Q: The target is a DUF3515 domain-containing protein from Actinomycetota.

Target sequence: MDVEPYEVTPGAQRPCDALLADLPDVVSDAVSREVSPSSLPAAAWGRPPIVLRCGVGLPPEYRPDAVLTEFDGVAWLPVEGEGGVFFAAVEREPVVEVAVPDDYPAADVLADLTAPIREHLPAR

Starting minibinder: QKRERKISKKQVKDFLKFLKRLIEEGITMAFRSRGGTITLNSEDLGKLYEKLKDVEDPEEAEEILEDFYEYFFLLFKRKEQ

Folding the sequences together gives this model.
């Protein structure tokens, strides 16, 4: 699966690599998929794909009045997209983004990913 | 047909299943903003579950979820396959 190239935040590669190595093979019953280019710290599951991108910048929607949903200490900013929702872990460093197609229950997707994100991406 | 931010029966059912998961796994949920924080521990999740479990009318579910229905909608947004 091709992930659109993005600029990985300086210093993010090492913690992102650790995160990727600890990601589950299955997220919300969706099976892990190969991602191209393999140099990007990104992961994907299922069809249509759930896509995790580690080391992204803070989304512009993250403003002082933004509302966050938190599961076990990992807070998420939702940004509605076409056909899905992007969730950014804006209080982690590096920031991780999870794109969840409307085909999946986003809450369960985020819950499945919370523990490895909490472990590998320090709170800022 | 009107495209609105309406909660469907399926979304309520999905949320009920998720509440049970959070309770069983001991996961807390919170909604945080500049104006305040709503934290749902296991007891709060259980109360919310009990309020919603027998609701058949999605509009009644929206009233119960009023304070955080926008987050609910985005977390349990579903498209028809």
């Amino acid at each position: 699966m091709d992930v659109e190239p993005y600029e990985v935040t300086p210093g993010a590669q090492r913690p992102c690599d650790a995160l990727l190595a600890d990601l589950p093979d299955v997220v919300s019953d969706a099976v892990s998929r190969e991602v191209s280019p393999s140099s990007l710290p990104a992961a994907a599951w299922g069809r249509p794909p759930i896509v995790l991108r580690c080391g992204v910048g803070l989304p512009p929607e993250y403003r002082p009045d933004a509302v966050l949903t938190e599961f076990d200490g990992v807070a998420w900013l939702p940004v509605e997209g076409e056909g899905g929702v992007f969730f950014a872990a804006v209080e982690r460093e590096p920031v991780v983004e999870v794109a969840v197609p409307d085909d999946y229950p986003a809450a369960d997707v985020l819950a499945d990913l919370t523990a490895p994100i909490r472990e590998h991406l320090p709170a800022r | 047909q009107k495209r609105e931010r309406k909660i469907s029966k399926k979304q309520v059912k999905d949320f009920l299943k998720f509440l049970k998961r959070l309770i069983e796994e001991g996961i807390t949920m919170a909604f945080r903003s500049r104006g305040g924080t709503i934290t749902l521990n296991s007891e709060d999740l259980g109360k919310l579950y009990e309020k919603l479990k027998d609701v058949e009318d999605p509009e009644e579910a929206e009233e119960i979820l009023e304070d955080f229905y926008e987050y609910f909608f985005l977390l349990f947004k579903r498209k028809e396959q």

A: Every structure and binding effect described here is predicted by computation, not measured.

Q: What do Y71W and L74R do to the starting binder, our first reference?

A: The predicted effect is strongly negative. In the reference, binder Tyr71 rests against target Val67, and binder Leu74 against target Pro78 and Glu80. The mutant cannot be placed reliably. A larger ring may crowd the first site, or a charge may suit the partly nonpolar second site poorly.

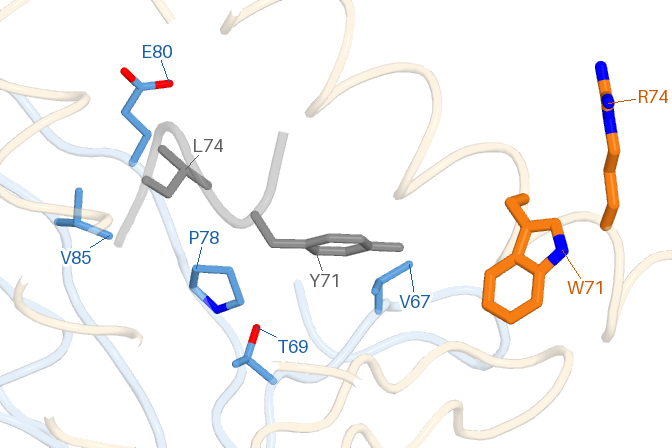
Y71W and L74R overlaid on the reference pose near target Val67, Pro78 and Glu80, with old side chains gray, new ones orange and target residues blue. In every panel, a dashed line is a polar contact in that particular model; the discussion ignores those that don't recur across predictions.

Q: What about R32K with R34Y?

A: They bring a large predicted loss. Binder Arg32 pairs its backbone with target Leu68 and forms salt bridges to Glu70 and Glu91, while binder Arg34 touches target Asp65. Lysine keeps the charge but lacks arginine's broad hydrogen-bonding group, and tyrosine is uncharged. Either could matter, and no dependable complex emerges to distinguish them.

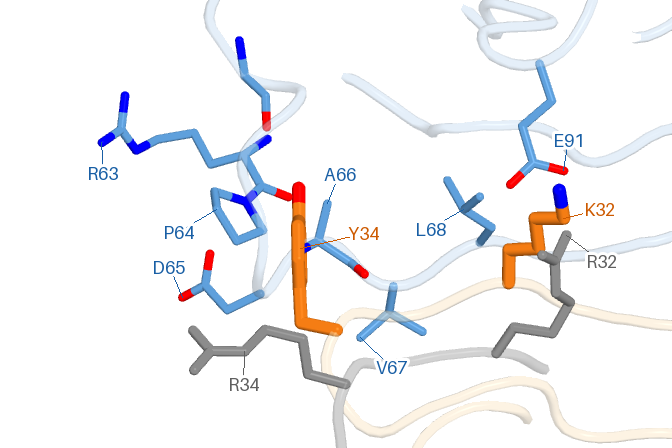
R32K and R34Y overlaid on the reference pose near target Asp65, Leu68 and Glu91.

Q: And S33F, R34L and L74R together?

A: This mutant is a poorer predicted binder, with an uncertain placement. Binder Ser33 lies against target Val67, where phenylalanine may not fit. The mutant also removes a positive charge beside target Asp65 and again puts arginine by target Pro78, so the cause is unresolved.

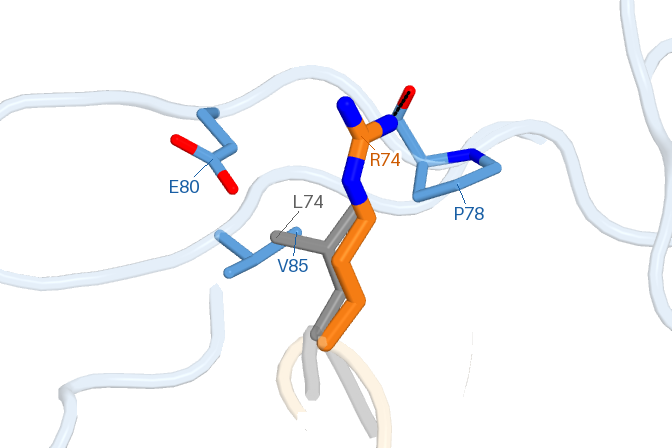
L74R with target Pro78, Glu80 and Val85.

Q: How do F18L, A30P and L75F fare?

A: They underperform badly in silico, leaving no trustworthy binding mode. Binder Phe18 and Leu75 both meet target Phe71 and Ala107, and the changes reshape that nonpolar fit. Binder Ala30 hydrogen-bonds to the backbone of target Glu70. Proline has no amide hydrogen and could disrupt this strand pairing.

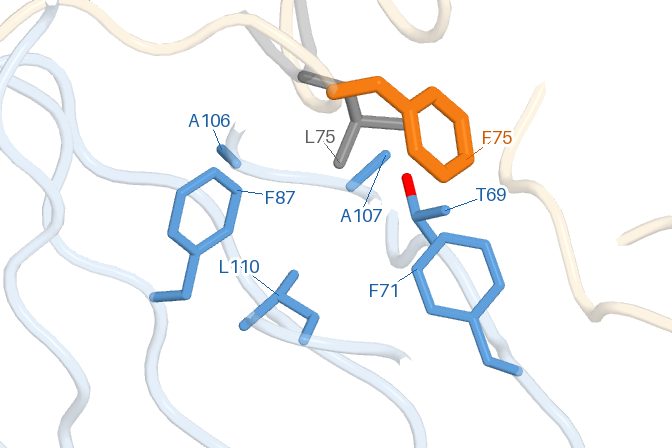
L75F overlaid on the reference pose near target Thr69, Phe71, Phe87 and Ala107.

Q: What happens with M29I and A30S?

A: The predicted effect is positive, and this becomes the reference. Binder Met29 touches target Phe71, whereas Ile29 reaches Thr69 as well, and its branched side chain generally suits a strand. Binder Ser30 keeps the backbone bond to target Glu70. Elsewhere, binder Asp14 gains contact with target Pro105, while binder Thr28 loses its backbone pairing with target Asp72. Isoleucine is a plausible but unisolated source of the gain.

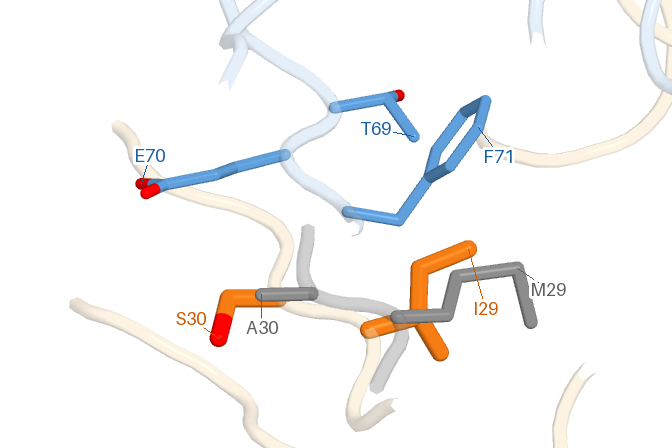
M29I and A30S with target Thr69, Glu70 and Phe71.

Q: What is the effect of R5K, L74M and F76H?

A: They are predicted to be highly deleterious. In the reference, binder Arg5 forms a salt bridge with target Glu80, binder Leu74 covers target Pro78, Glu80 and Val85, and binder Phe76 meets target Ala107. A more polar histidine may suit that alanine poorly, but without a reliable structure the changes cannot be separated.

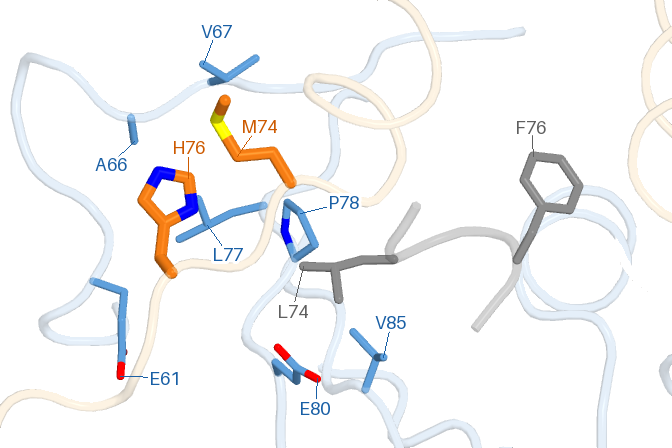
L74M and F76H overlaid on the reference pose near target Pro78, Glu80 and Val85.

Q: How about I27K, E50D and D54K?

A: The mutant outperforms the reference in silico and replaces it. Binder Ile27 touches target Phe71 and Asp72. Lys27 gives up the ring contact but adds a salt bridge to Asp72, a natural match for an acidic loop. Binder positions 50 and 54 make no lasting target contact, though the added positive charge of Lys54 could also help against this acidic surface.

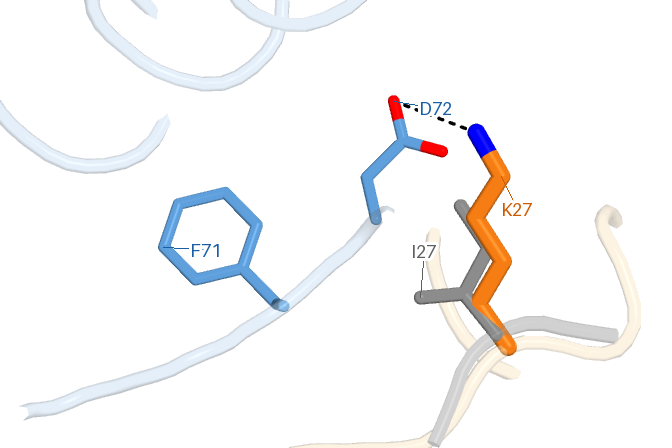
I27K with target Phe71 and Asp72.

Q: What do E4K, R34I and L74Y give?

A: A predicted loss. Binder Tyr74 keeps the leucine's contacts and extends to target Phe87, Ile34 touches target Pro64 as the arginine does, and binder position 4 stays out of contact. However, binder Lys77 loses its hydrogen bonds to the backbone of target Gly81 and Gly84, which may outweigh the wider coverage.

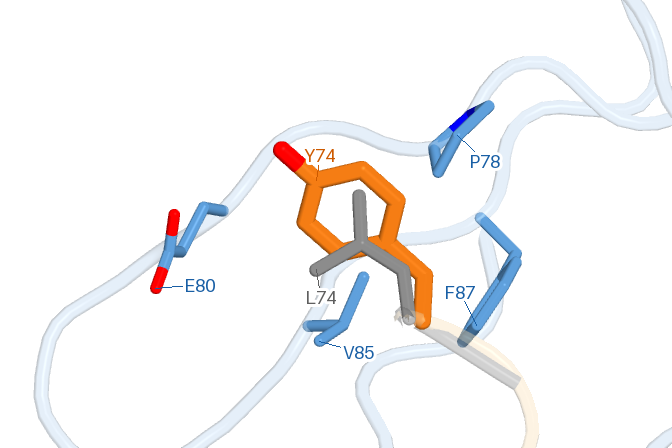
L74Y with target Pro78, Glu80, Val85 and Phe87.

Q: And R34I and L74Y without E4K?

A: The predicted effect is again negative. Binder Tyr74 still reaches target Phe87, and binder Lys77 loses the same hydrogen bonds. The loss therefore does not require E4K and comes from one or both of the other changes.

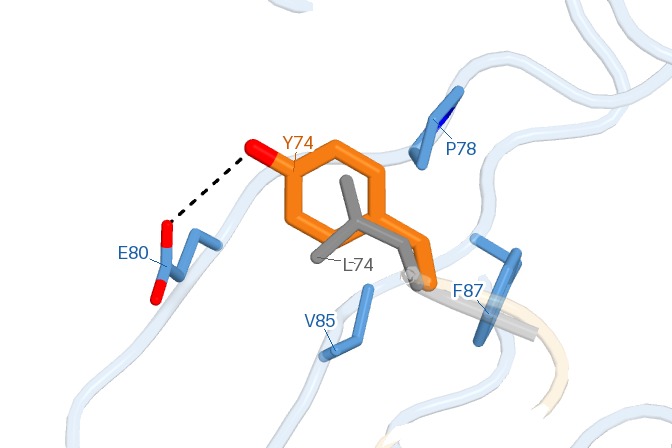
L74Y among target Pro78, Glu80, Val85 and Phe87.

Q: What about R32N, L74V and F76L?

A: This mutant underperforms in silico. Binder Asn32 keeps the backbone bond to target Leu68, but trades the salt bridges with Glu70 and Glu91 for a hydrogen bond to Glu70. Binder Val74 no longer reaches target Val85, and binder Leu76 loses hold of target Ala107. Each smaller side chain gives something up, so all may contribute.

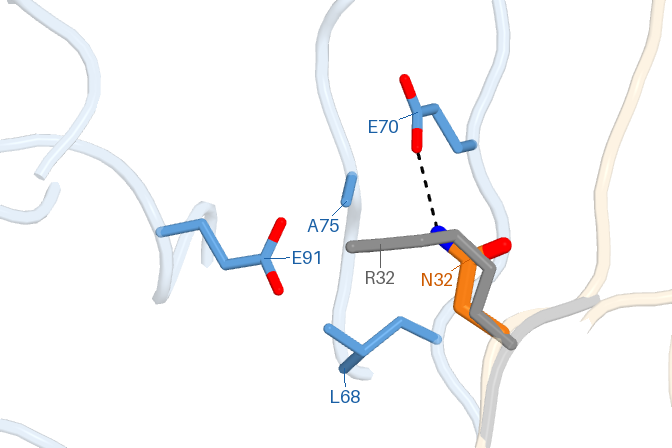
R32N with target Leu68, Glu70 and Glu91.

Q: What if L19F accompanies R34I and L74Y?

A: The combination is predicted to be beneficial, and all three changes enter the reference. Binder Tyr74 covers target Pro78, Val85 and Phe87 and now hydrogen-bonds to Glu80, while Ile34 only grazes target Pro64 and Asp65. Binder Arg21 gains a salt bridge to target Asp108, and binder Arg5 loses its bridge to Glu80.

Since the other two changes give a predicted loss by themselves, L19F makes the difference here. Binder position 19 has no persistent target contact with either side chain, so phenylalanine may act by adjusting how the binder's helices sit.

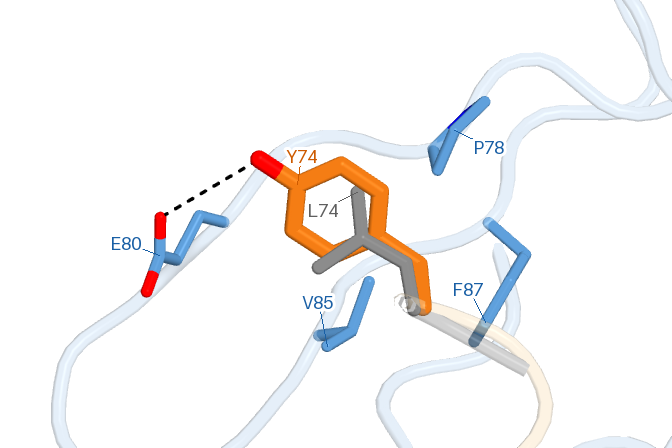
L74Y beside target Pro78, Glu80, Val85 and Phe87.

Q: How do R5Y, Q11M and D67E do?

A: The mutant is a much poorer predicted binder. None of these binder positions holds a stable contact with the target, before or after. Binder Arg21 loses its bridge to target Asp108, but the contacts do little to explain so large a drop.

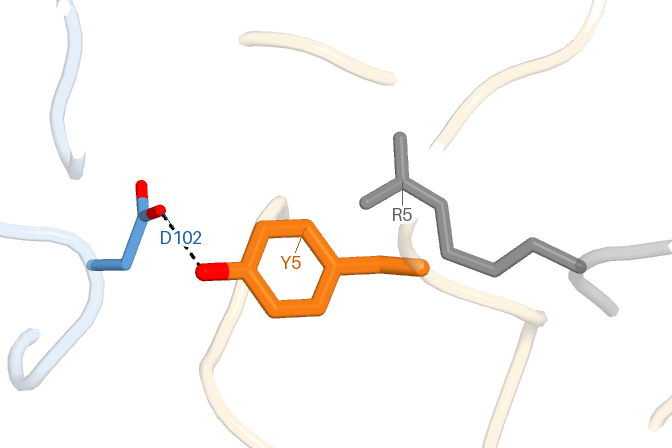
R5Y near target Asp102, with the reference binder overlaid on the mutant's pose.

Q: What follows from K17Q and L75A?

A: A large predicted loss. Binder Lys17 forms a salt bridge with target Asp108, which glutamine reduces to a neutral hydrogen bond. Binder Leu75 nestles against target Phe87 and Ala107 and bonds to the backbone of Ala106 and Ala107, whereas Ala75 touches only Pro78. Neighboring Tyr74 also loses target Val85, Phe87 and its bond to Glu80. This suggests that leucine anchors the helix end, although the lost charge may contribute.

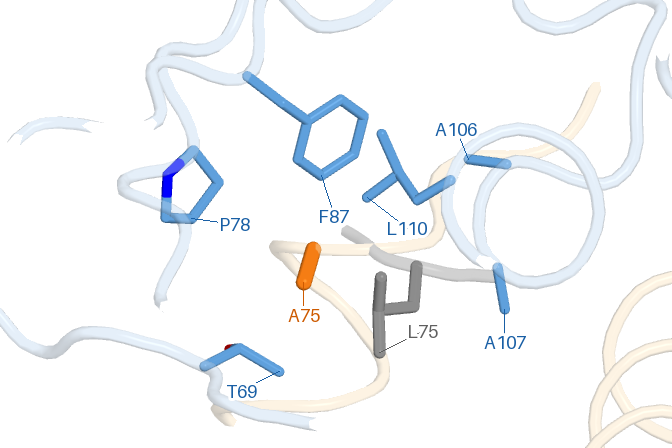
L75A with target Pro78, Phe87, Ala106 and Ala107.

Q: And D14L, F76V and K77I?

A: Their predicted effect is strongly negative. Binder Leu14 loses the aspartate's contact with target Pro105, and Val76 merely brushes target residues 104 to 106, where Phe76 meets Ala107. Binder Ile77 lies along target Asp103, Tyr104 and Pro105 but cannot replace the lysine's salt bridge to Asp102. Binder Arg78 finds new contacts, including target Glu80, yet the rearranged tail apparently fails to compensate.

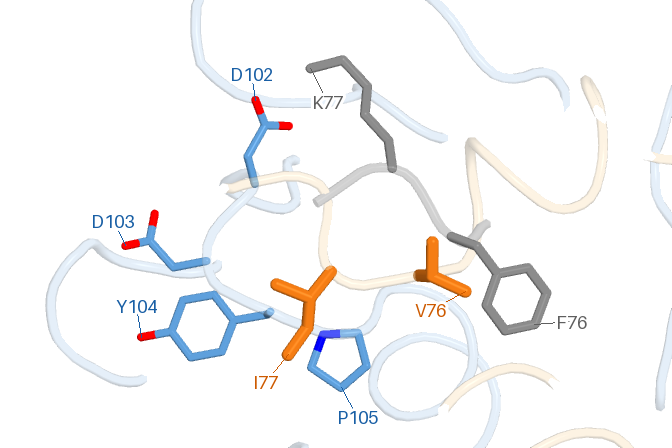
F76V and K77I near target Asp102 to Pro105, with the reference binder overlaid on the mutant's pose.

Q: What do K27Y, R32W and L75Y do?

A: They are predicted to be severely deleterious, and the mutant has no well-defined position on the target. Aromatic rings remove the charges that pair binder Lys27 with target Asp72 and binder Arg32 with target Glu70 and Glu91. Tyrosine may also be too bulky for binder Leu75's place beside target Phe87 and Ala107.

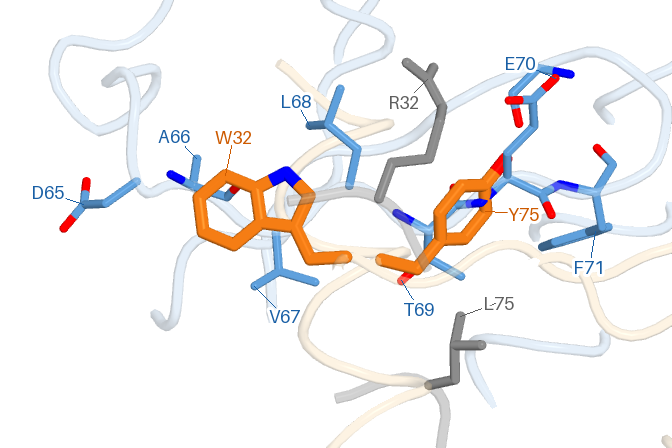
R32W and L75Y overlaid on the reference pose near target Leu68, Thr69, Glu70 and Phe71.

Q: What about R21E, R32Y and F76L?

A: This mutant underperforms by a wide margin in silico. Binder Arg21 bridges to target Asp108 and Asp112 and bonds to the backbone of Ala111, so glutamate would probably be repelled there. The mutant also drops the charge of binder Arg32 and the ring of Phe76. No credible complex is available to apportion the loss.

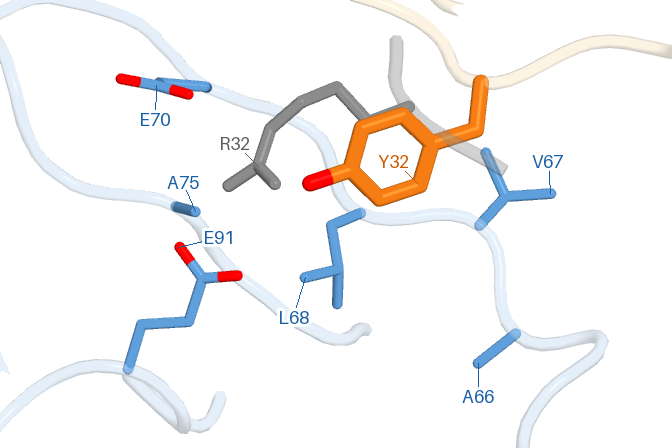
R32Y overlaid on the reference pose near target Leu68, Glu70 and Glu91.

Q: How do Q11M and E56K compare with the reference?

A: They make a poorer predicted binder. Neither binder position engages the target consistently, before or after. Binder Arg21 loses its bridge to target Asp108 and binder Tyr74 its bond to target Glu80, while binder Arg78 gains a bond to the backbone of target Asp102. How the changes cause these shifts is unclear.

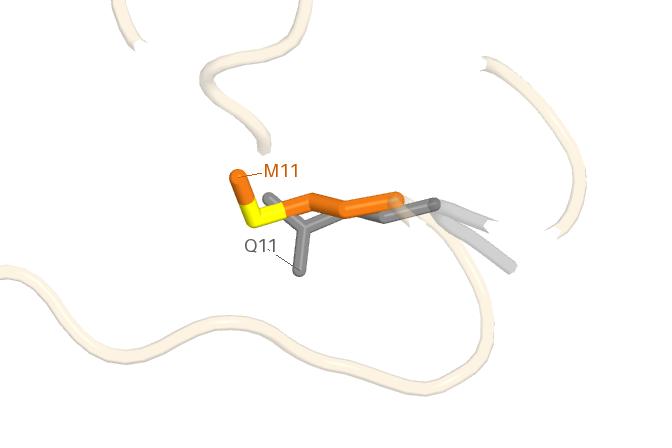
Q11M, with no target residue close enough to be drawn.

Q: And K17L, R21N and R32P?

A: The predicted loss is large, with no reliable placement. The changes strip the binder of positive charges facing target Asp108, Asp112, Glu70 and Glu91. Proline at binder position 32 could also break the backbone pairing with target Leu68.

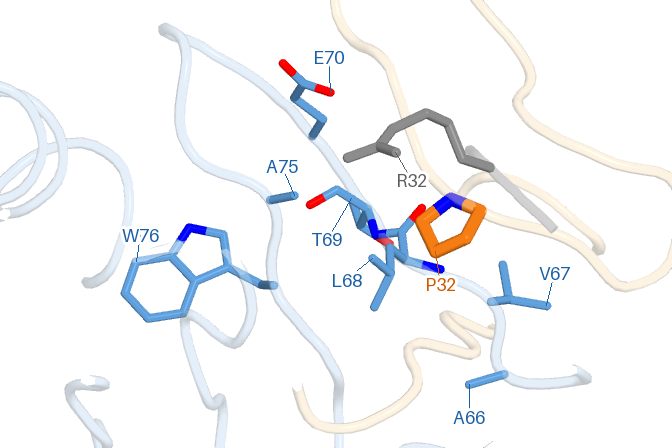
R32P overlaid on the reference pose near target Leu68, Thr69 and Glu70.

Q: What happens with E4K, T28A and S30A?

A: They are predicted to be neutral, and the reference stays. Binder position 4 remains out of contact, and position 28 only skims target residues 70 to 72 with either side chain. Binder Ala30 bonds to the backbone of target Glu70 just as serine does. The hydroxyl thus seems dispensable, hinting that M29I matters more than its earlier companion A30S.

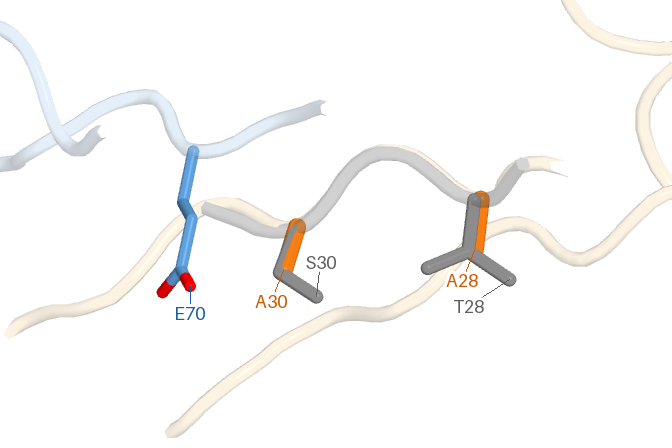
T28A and S30A with target Glu70.

Q: Which design is best overall?

A: The reference carrying L19F, I27K, M29I, A30S, R34I, E50D, D54K and L74Y. It is a much better predicted binder than the start, with a confidently modelled interface.

Final sequence: QKRERKISKKQVKDFLKFFKRLIEEGKTISFRSIGGTITLNSEDLGKLYDKLKKVEDPEEAEEILEDFYEYFFYLFKRKEQ

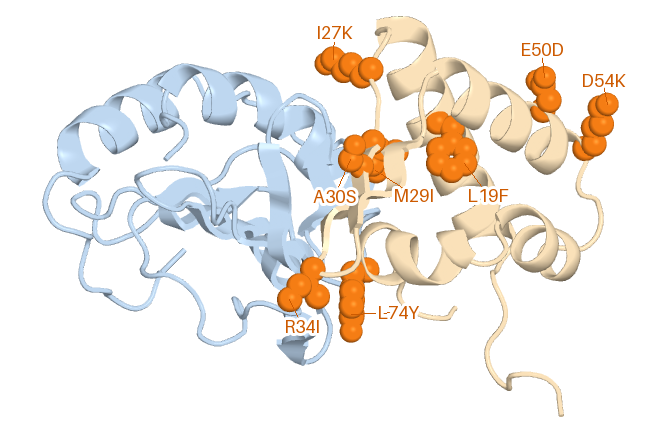
The final complex, with the target pale blue, the binder pale orange and side chains that differ from the start as orange spheres.

Q: What does this target want from a binder?

A: The predictions favor a paired strand and nonpolar contacts bordered by positive charge, though most changes come in groups and individual roles are inferred. Binder positions 30 and 32 pair their backbones with target Glu70 and Leu68. Alanine or serine serves at 30, and Ile29 and Phe31 lie against target Thr69.

Binder Phe18, Leu75 and Phe76 gather around target Ala107, with Phe18 also meeting Phe71 and Leu75 meeting Phe87. Binder Tyr71 covers target Val67. Tyr74 spans target Pro78, Glu80, Val85 and Phe87, but appears in a favored design only alongside Phe19.

The target's acidic residues call for basic partners on the binder: Lys17 and Arg21 for Asp108 and Asp112, Lys27 for Asp72, Arg32 for Glu70 and Glu91, and Lys77 and Lys79 for Asp102 and Asp103.

The predictions disfavor mutants that remove these charges, put proline in the strand, resize Leu75 or replace Phe76. Even changes away from the interface can lower predicted binding.